Engineer: This site on a DUF985 domain-containing protein from Bdelloidea poses a double problem: satisfying a strand's backbone hydrogen bonds while covering the greasy side chains around it.

The target is: MLTDLFPNKPQLAYNYLHSLDYTDDLHILVEGDSVDYYLFYDDGHVEHKILGHDYTAGEVPVITSPGTIASKALKLRHGKHGFAFIISVLTPEWSCDRCNIGAGQSFLDKYVGKEEWCTEEFLKELIGPNWKDNQIIHNQHAQ

The starting minibinder is: MDPFELAKEIMKRTFGGDVDSIFEDFDEFKLSSKSSDGNYIQIAFQLKSGDKIIQASIYIRKK

Computed backbone of the complex, before any changes:
């Protein structure tokens, strides 16, 4: 490896659950297989979107995640390409110290059951190897 | 094919040139890391211009 942009943080390389403080993130699919996006907002709502070019199937070519208030995880779908080429536009510029990786029990308590796909098992799958006991990913709110 | 070489080939196809040459023309460039876990590999390249970062990520499914 010539440069390790994410030392000791392989979760971004595998698109496990993470969020960015202050930095908005816009993802554009250039070429490849569709990608499932799972977004979790600090107000408690969740979204499932598909980054892709099959617009008649409800896929969208661009997905945004606002900084601070949203966490996301991505899963590459099986398809004929075997890859997905995504351009990310980050503003303001991203830095390691503003990236929040992983989640713990409070994340599960908050989001389990919000939608049919928000099962404990699946949310743990999205967190992957980045389980963090007693950690809260997003800012606490009075709810 | 080696995932890093595959990523370079995809970038070359997309941008129409040698990847190394393309990245030399930006104000700030980081050739980022290759990481592997689970079902796929991410190859990421970063370019900075002013207060913006553009990241090109290629996620390659391991089979």
């Amino acid at each position: 490896m010539l440069t390790d942009l994410f030392p000791n943080k392989p979760q971004l390389a595998y698109n496990y659950l993470h969020s960015l403080d202050y930095t908005d993130d816009l993802h554009i699919l250039v070429e490849g297989d569709s990608v499932d996006y799972y977004l979790f907002y600090d107000d408690g709502h969740v979204e499932h979107k598909i980054l892709g070019h099959d617009y008649t199937a409800g896929e969208v070519p661009v997905i945004t995640s606002p900084g601070t208030i949203a966490s996301k995880a991505l899963k590459l779908r099986h398809g004929k390409h075997g890859f997905a080429f995504i351009i990310s536009v980050l503003t303001p510029e991203w830095s390691c110290d503003r990236c929040n990786i992983g989640a713990g029990q409070s994340f599960l308590d908050k989001y389990v059951g919000k939608e049919e796909w928000c099962t404990e098992e699946f949310l743990k799958e999205l967190i992957g190897p980045n389980w963090k006991d007693n950690q809260i990913i997003h800012n606490q709110h009075a709810q | 094919m080696d995932p890093f070489e595959l990523a370079k080939e995809i970038m070359k196809r997309t941008f129409g040139g040698d990847v190394d040459s393309i990245f030399e023309d930006f104000d700030e460039f980081k050739l980022s890391s290759k990481s592997s876990d689970g079902n796929y590999i991410q190859i990421a390249f970063q370019l900075k211009s002013g207060d913006k970062i553009i990241q090109a990520s290629i996620y390659i499914r391991k089979k």

How do they meet?

Analyst: Binder strand 3 pairs with the target from G82 to L90, while helix 1 covers target F83 and F85. All structures and binding effects here are computed, with no experimental test.

Engineer: What comes of L to I at position 31 in strand 1, with I to V at position 60 in strand 3?

Analyst: Predicted affinity holds level, so the start remains the baseline. Neither original residue has much target contact, and the new design's placement is too uncertain to interpret.

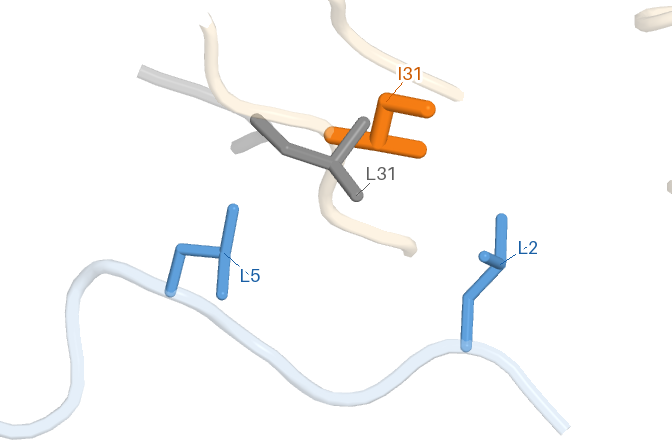
L to I at position 31 near target L2 and L5, with the old side chain gray, the new orange and target residues blue. Dashes in these pictures mark polar contacts in a single prediction; the description keeps to bonds found in a majority of the models.

Engineer: And Q to M at position 42 in strand 2, plus I to L at position 54 in strand 3?

Analyst: The design ranks about the same. M42 settles against target Y14, but the binder shifts and its R61 loses a hydrogen bond to target H78, possibly offsetting that. Position 54 stays peripheral.

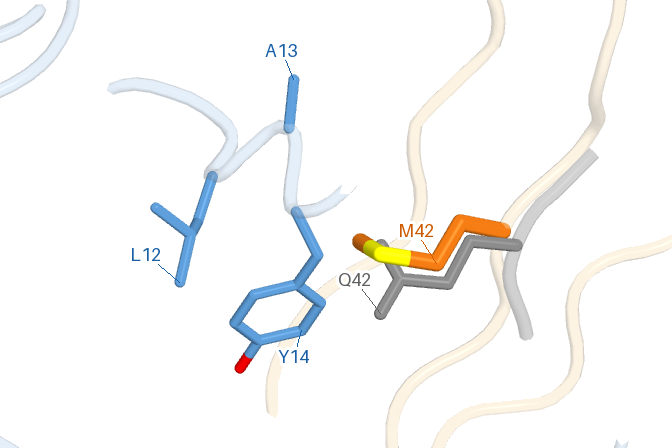
Q to M at position 42, with target L12, A13 and Y14.

Engineer: What about S to Y at position 35, in strand 1?

Analyst: Predicted binding is essentially unchanged. Serine grazes target A13, whereas tyrosine rests on Q11. Meanwhile the binder moves, and its I53 stops packing against target L90.

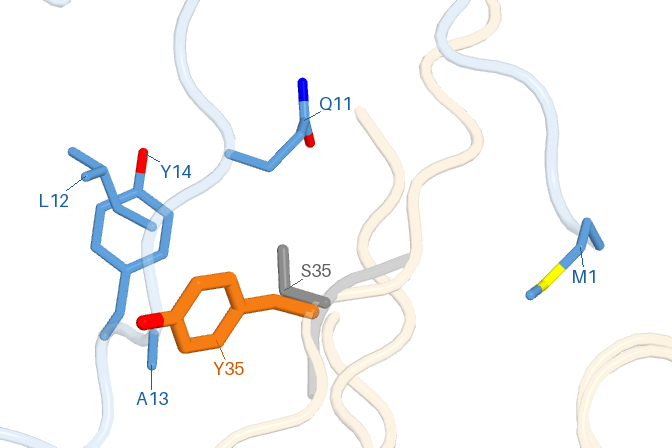
S to Y at position 35, with target Q11 and A13.

Engineer: Take S to K at position 33 in strand 1 and S to V at position 57 in strand 3.

Analyst: The pair is computed to be neutral. K33 loses serine's faint contacts, while V57 keeps the backbone bond to target I86 and adds packing against Y14.

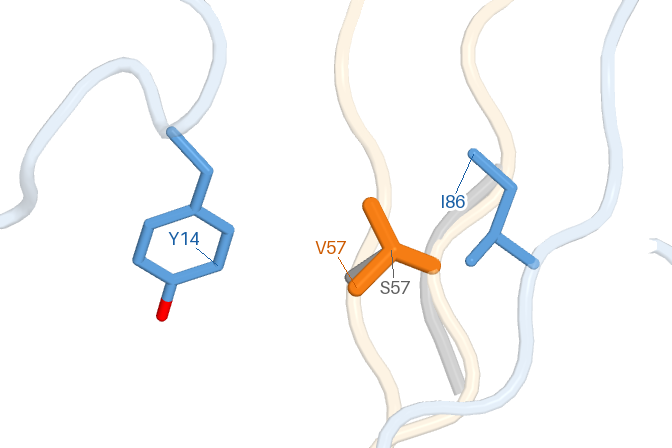
S to V at position 57, with target Y14 and I86.

Engineer: How about S to M at position 35 with Y to Q at position 59, in strand 3?

Analyst: Predicted affinity falls. Binder Y59 pairs with target A84 and lies against I86. Losing its ring may cost nonpolar contact, but two substitutions and no reliable placement leave the cause open.

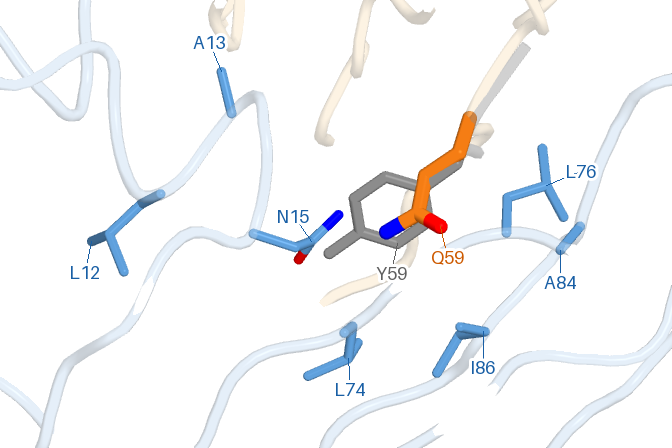
Y to Q at position 59, overlaid on the earlier pose, with target A84 and I86.

Engineer: What does I to V at position 58 do in strand 3?

Analyst: It is expected to enhance affinity, and becomes the baseline. Valine is one carbon smaller yet still meets target F83 and F85, and binder K52 gains contact with target T91. Less bulk may let the strand seat more comfortably.

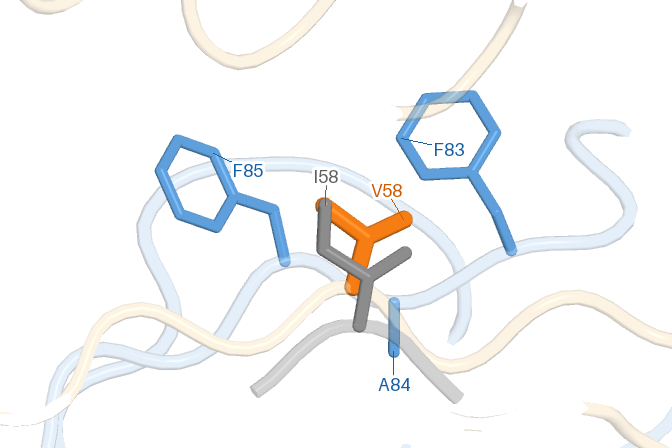
I to V at position 58, with target F83 and F85.

Engineer: In strand 2, what about Y to F at position 40 and Q to L at position 42?

Analyst: This design ranks lower. In the baseline, Y40 leans on target L76 and Q42 brushes target Y14. Both substitutions remove polar groups, which may matter, but the new geometry is uncertain.

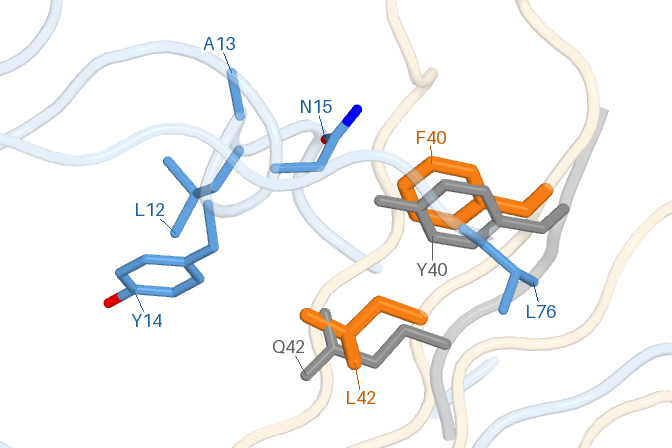
Y to F at position 40 and Q to L at position 42, with target Y14 and L76.

Engineer: And K to I at position 30, in strand 1?

Analyst: Predicted affinity barely moves, so lysine stays. Isoleucine trades a glancing contact with target L5 for packing on F6, and binder T14 gains a hydrogen bond to target E31, without evident benefit.

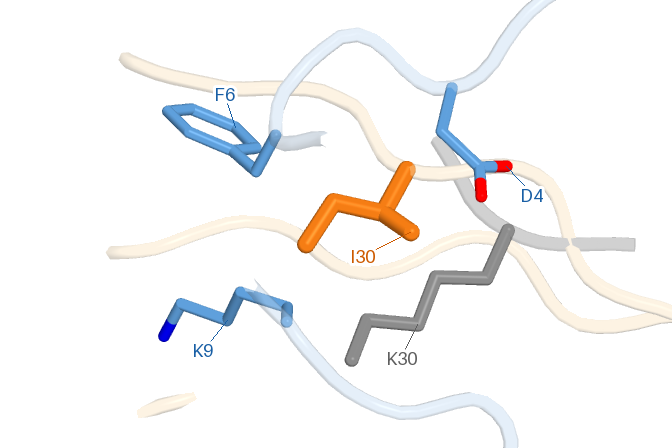
K to I at position 30, with the old binder overlaid on the new pose near target F6.

Engineer: What follows from A to L at position 56, in strand 3?

Analyst: Predicted binding is stronger, and L56 joins the baseline. Alanine touches target F85, while leucine reaches I87, plausibly covering more hydrophobic surface. The binder also shifts, bringing its D37 against target Y16.

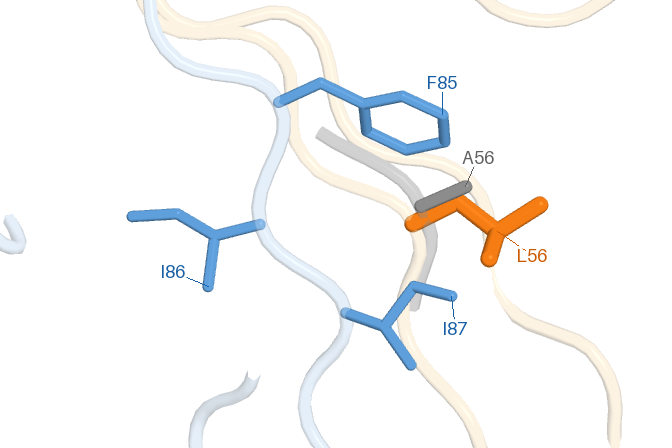
A to L at position 56, with target F85 and I87.

Engineer: Along that strand, consider S to P at position 57 and R to N at position 61.

Analyst: The pair is computed to be strongly unfavorable, with no dependable placement. Proline lacks the amide hydrogen used in strand pairing, here with target I86. Asparagine probably cannot match arginine's reach to target L76, R77 and H78 for hydrogen bonding. Either could be responsible.

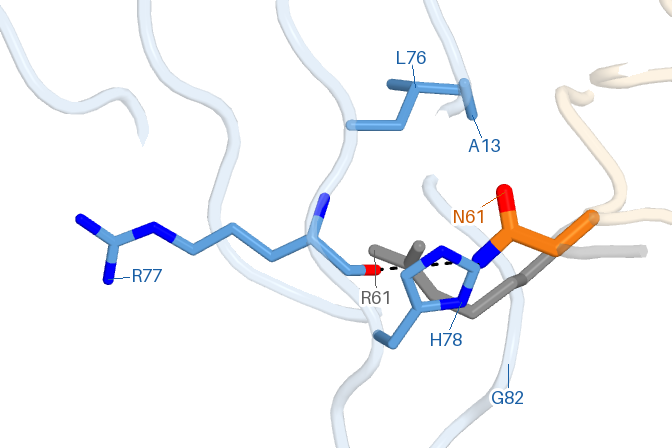
R to N at position 61, with target L76, R77 and H78.

Engineer: What about F to N at position 29, in a loop, with S to H at position 57?

Analyst: Together they are expected to reduce affinity. H57 keeps the backbone pairing and meets target Y14, but N29 gives up phenylalanine's contact with target L2. That hydrophobic loss may outweigh the gain.

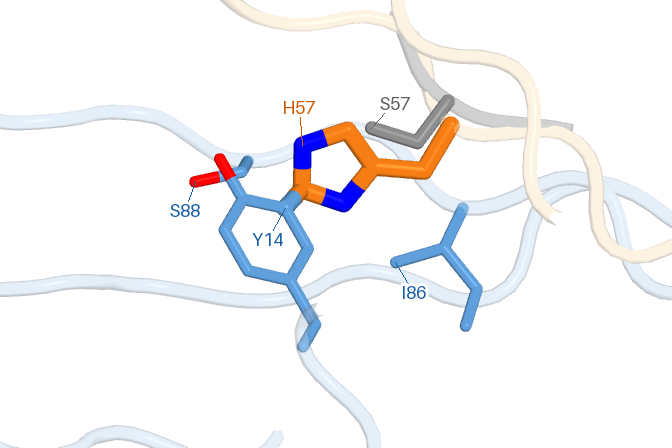
S to H at position 57, with target Y14 and I86.

Engineer: And V to M at position 58?

Analyst: Predicted binding is weaker. Both residues contact target F83 and F85, so the partners alone don't explain it. With valine also outranking isoleucine, the space seems to suit a compact side chain.

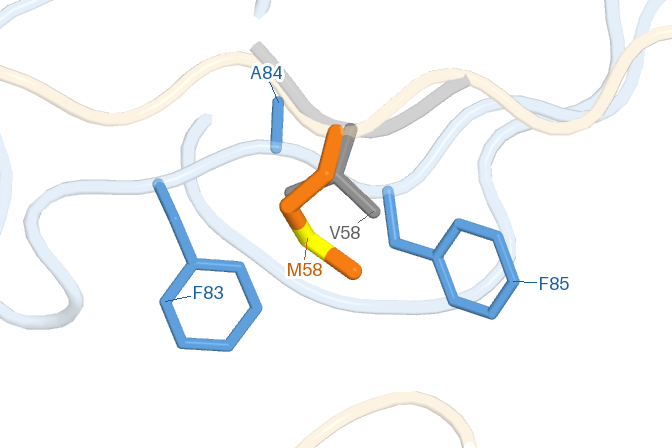
V to M at position 58, with target F83 and F85.

Engineer: How do Q to F at position 55 and I to F at position 60 fare in strand 3?

Analyst: Predicted affinity rises, and both enter the baseline. F55 retains glutamine's backbone bond to target S88 and adds packing against L90 and W94. F60 lies against target F83, which isoleucine only skims. Both rings find nonpolar partners, so this design cannot apportion credit.

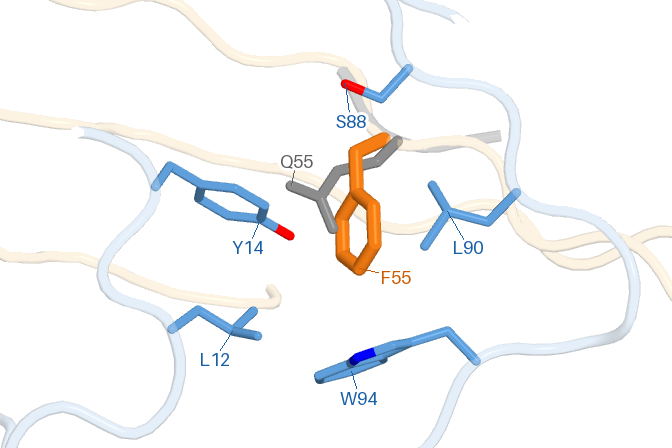
Q to F at position 55, with target S88, L90 and W94.

Engineer: In strand 1, what about K to I at position 34 and S to W at position 36?

Analyst: The design ranks far lower and cannot be placed reliably. K34 only grazes target D4 and S36 has no consistent partner, so the old contacts don't explain the drop.

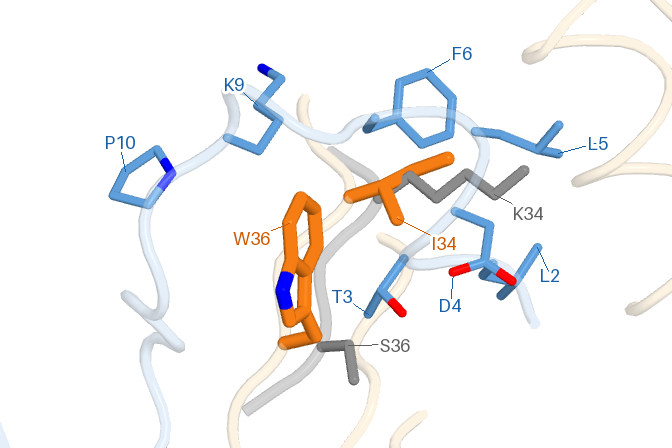
K to I at position 34 and S to W at position 36, with target L2 and D4.

Engineer: And Y to E at position 40 with I to L at position 41, in strand 2?

Analyst: Predicted affinity falls sharply. Y40 packs against target N15 and L76 and hydrogen-bonds to the L76 backbone. E40 still touches L76 but bonds to N15 instead, while L41 meets target L2 and the binder shifts. Losing tyrosine's ring and hydroxyl is a plausible cause, though not isolated.

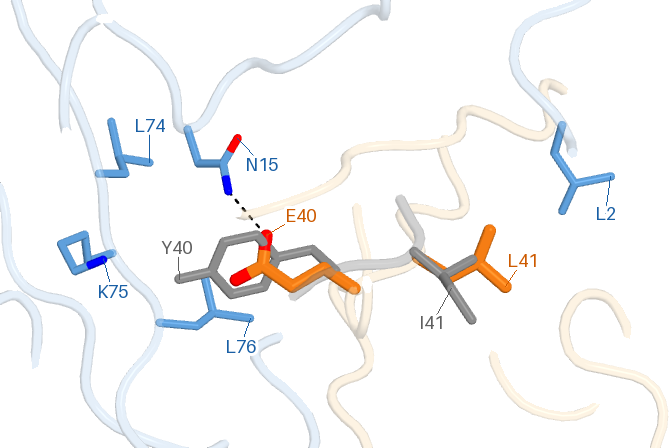
Y to E at position 40 and I to L at position 41, with target L2, N15 and L76.

Engineer: What does P to I at position 3 do in helix 1?

Analyst: It is computed to be unfavorable. Neither residue holds a target contact. Binder I54 loses its packing against target V89, but the connection is unclear.

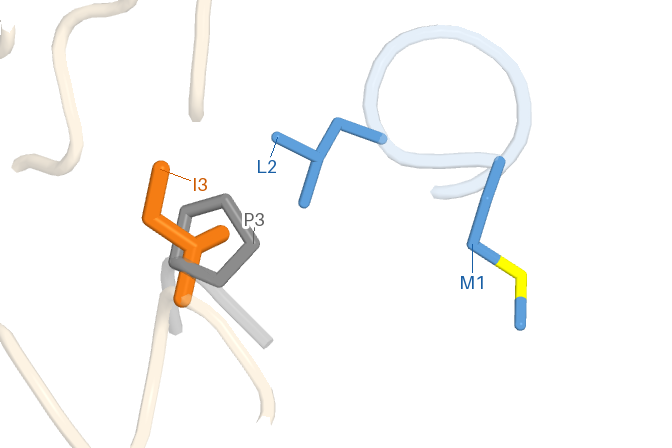
P to I at position 3, with target M1 and L2.

Engineer: Take F to H at position 15, in that helix, with Y to F at position 59.

Analyst: Predicted binding is much weaker. The more polar H15 loses phenylalanine's contact with target F85. F59 keeps target A84 and I86 but loses Y14. Either loss of aromatic contact could contribute.

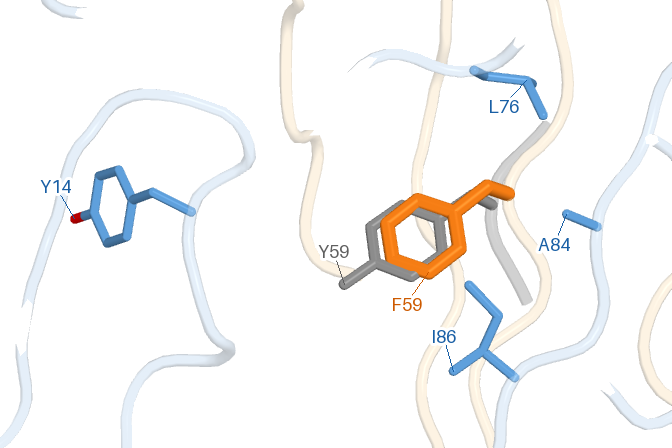
Y to F at position 59, with target Y14, A84 and I86.

Engineer: What about F to I at position 60?

Analyst: It ranks about level, and the baseline keeps F60. Restoring isoleucine loosens contact with target F83 at no clear cost, suggesting that F55 supplies most of the earlier paired gain.

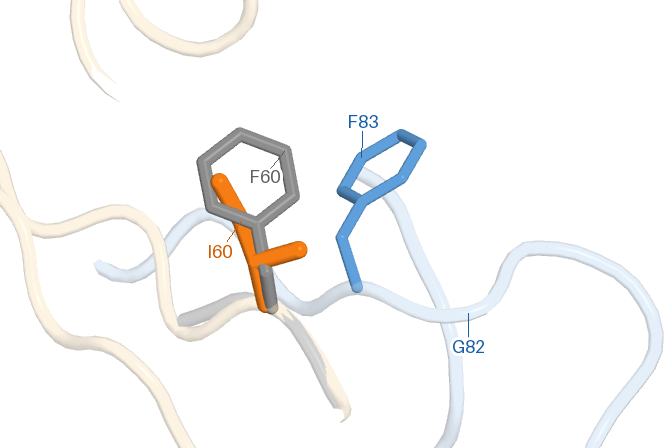
F to I at position 60, with target G82 and F83.

Engineer: And S to Y at position 35 with S to E at position 36?

Analyst: The pair is computed to be favorable and is carried forward. Where the serines offer little, Y35 covers target Q11 and A13, and E36 lies against target L2. Tyrosine alone is neutral in the starting design, so the gain may reflect E36, the combination or the changed baseline.

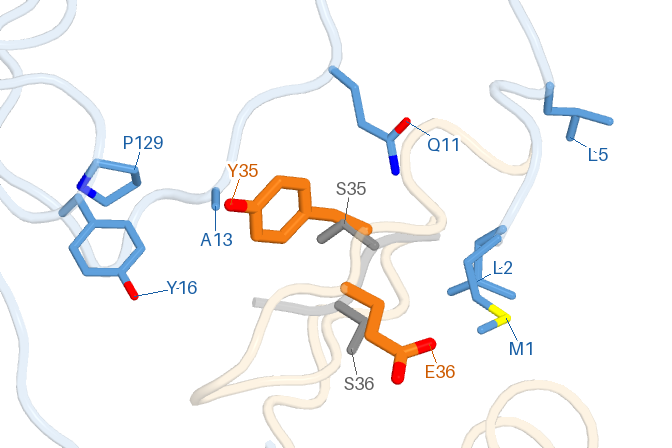
S to Y at position 35 and S to E at position 36, with target L2, Q11 and A13.

Engineer: Which design ranks highest overall?

Analyst: That one, combining Y35, E36, F55, L56, V58 and F60. It ranks far above the start, with a confidently modeled interface.

Its sequence is: MDPFELAKEIMKRTFGGDVDSIFEDFDEFKLSSKYEDGNYIQIAFQLKSGDKIIFLSVYFRKK

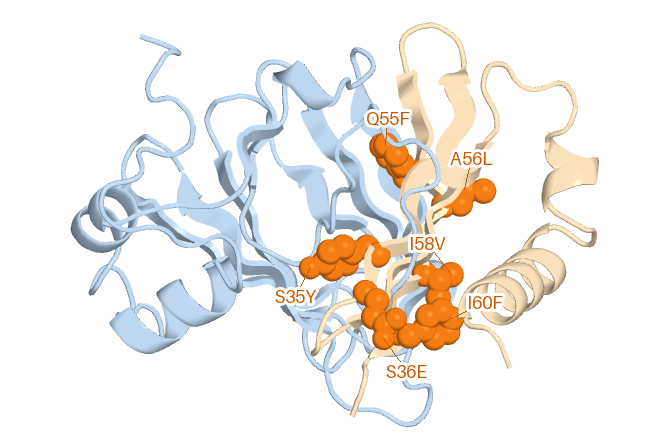
The final complex, with the target pale blue, the binder pale orange and substituted side chains as orange spheres.

Engineer: So what does this target want from a binder?

Analyst: The predictions favor a strand whose backbone at positions 53, 55, 57, 59 and 61 pairs with target L90, S88, I86, A84 and G82. Its hydrophobic side chains do best sized to their partners: an aromatic at 55 for target L90 and W94, leucine at 56 for F85 and I87, and compact valine at 58 for F83 and F85. Position 60 accepts phenylalanine or isoleucine.

Around that core, they favor keeping binder F15 over target F85, tyrosines at 40 and 59, and R61 reaching the target's H78 loop, with binder Y35 and E36 together near the target's N-terminal stretch. They disfavor methionine at 58 and isoleucine at 3. On the less certain evidence of paired substitutions, they also argue against proline in the pairing strand, a short residue at 61, glutamate at 40, polar replacements for F15 or F29, and bulky hydrophobic residues at 34 and 36.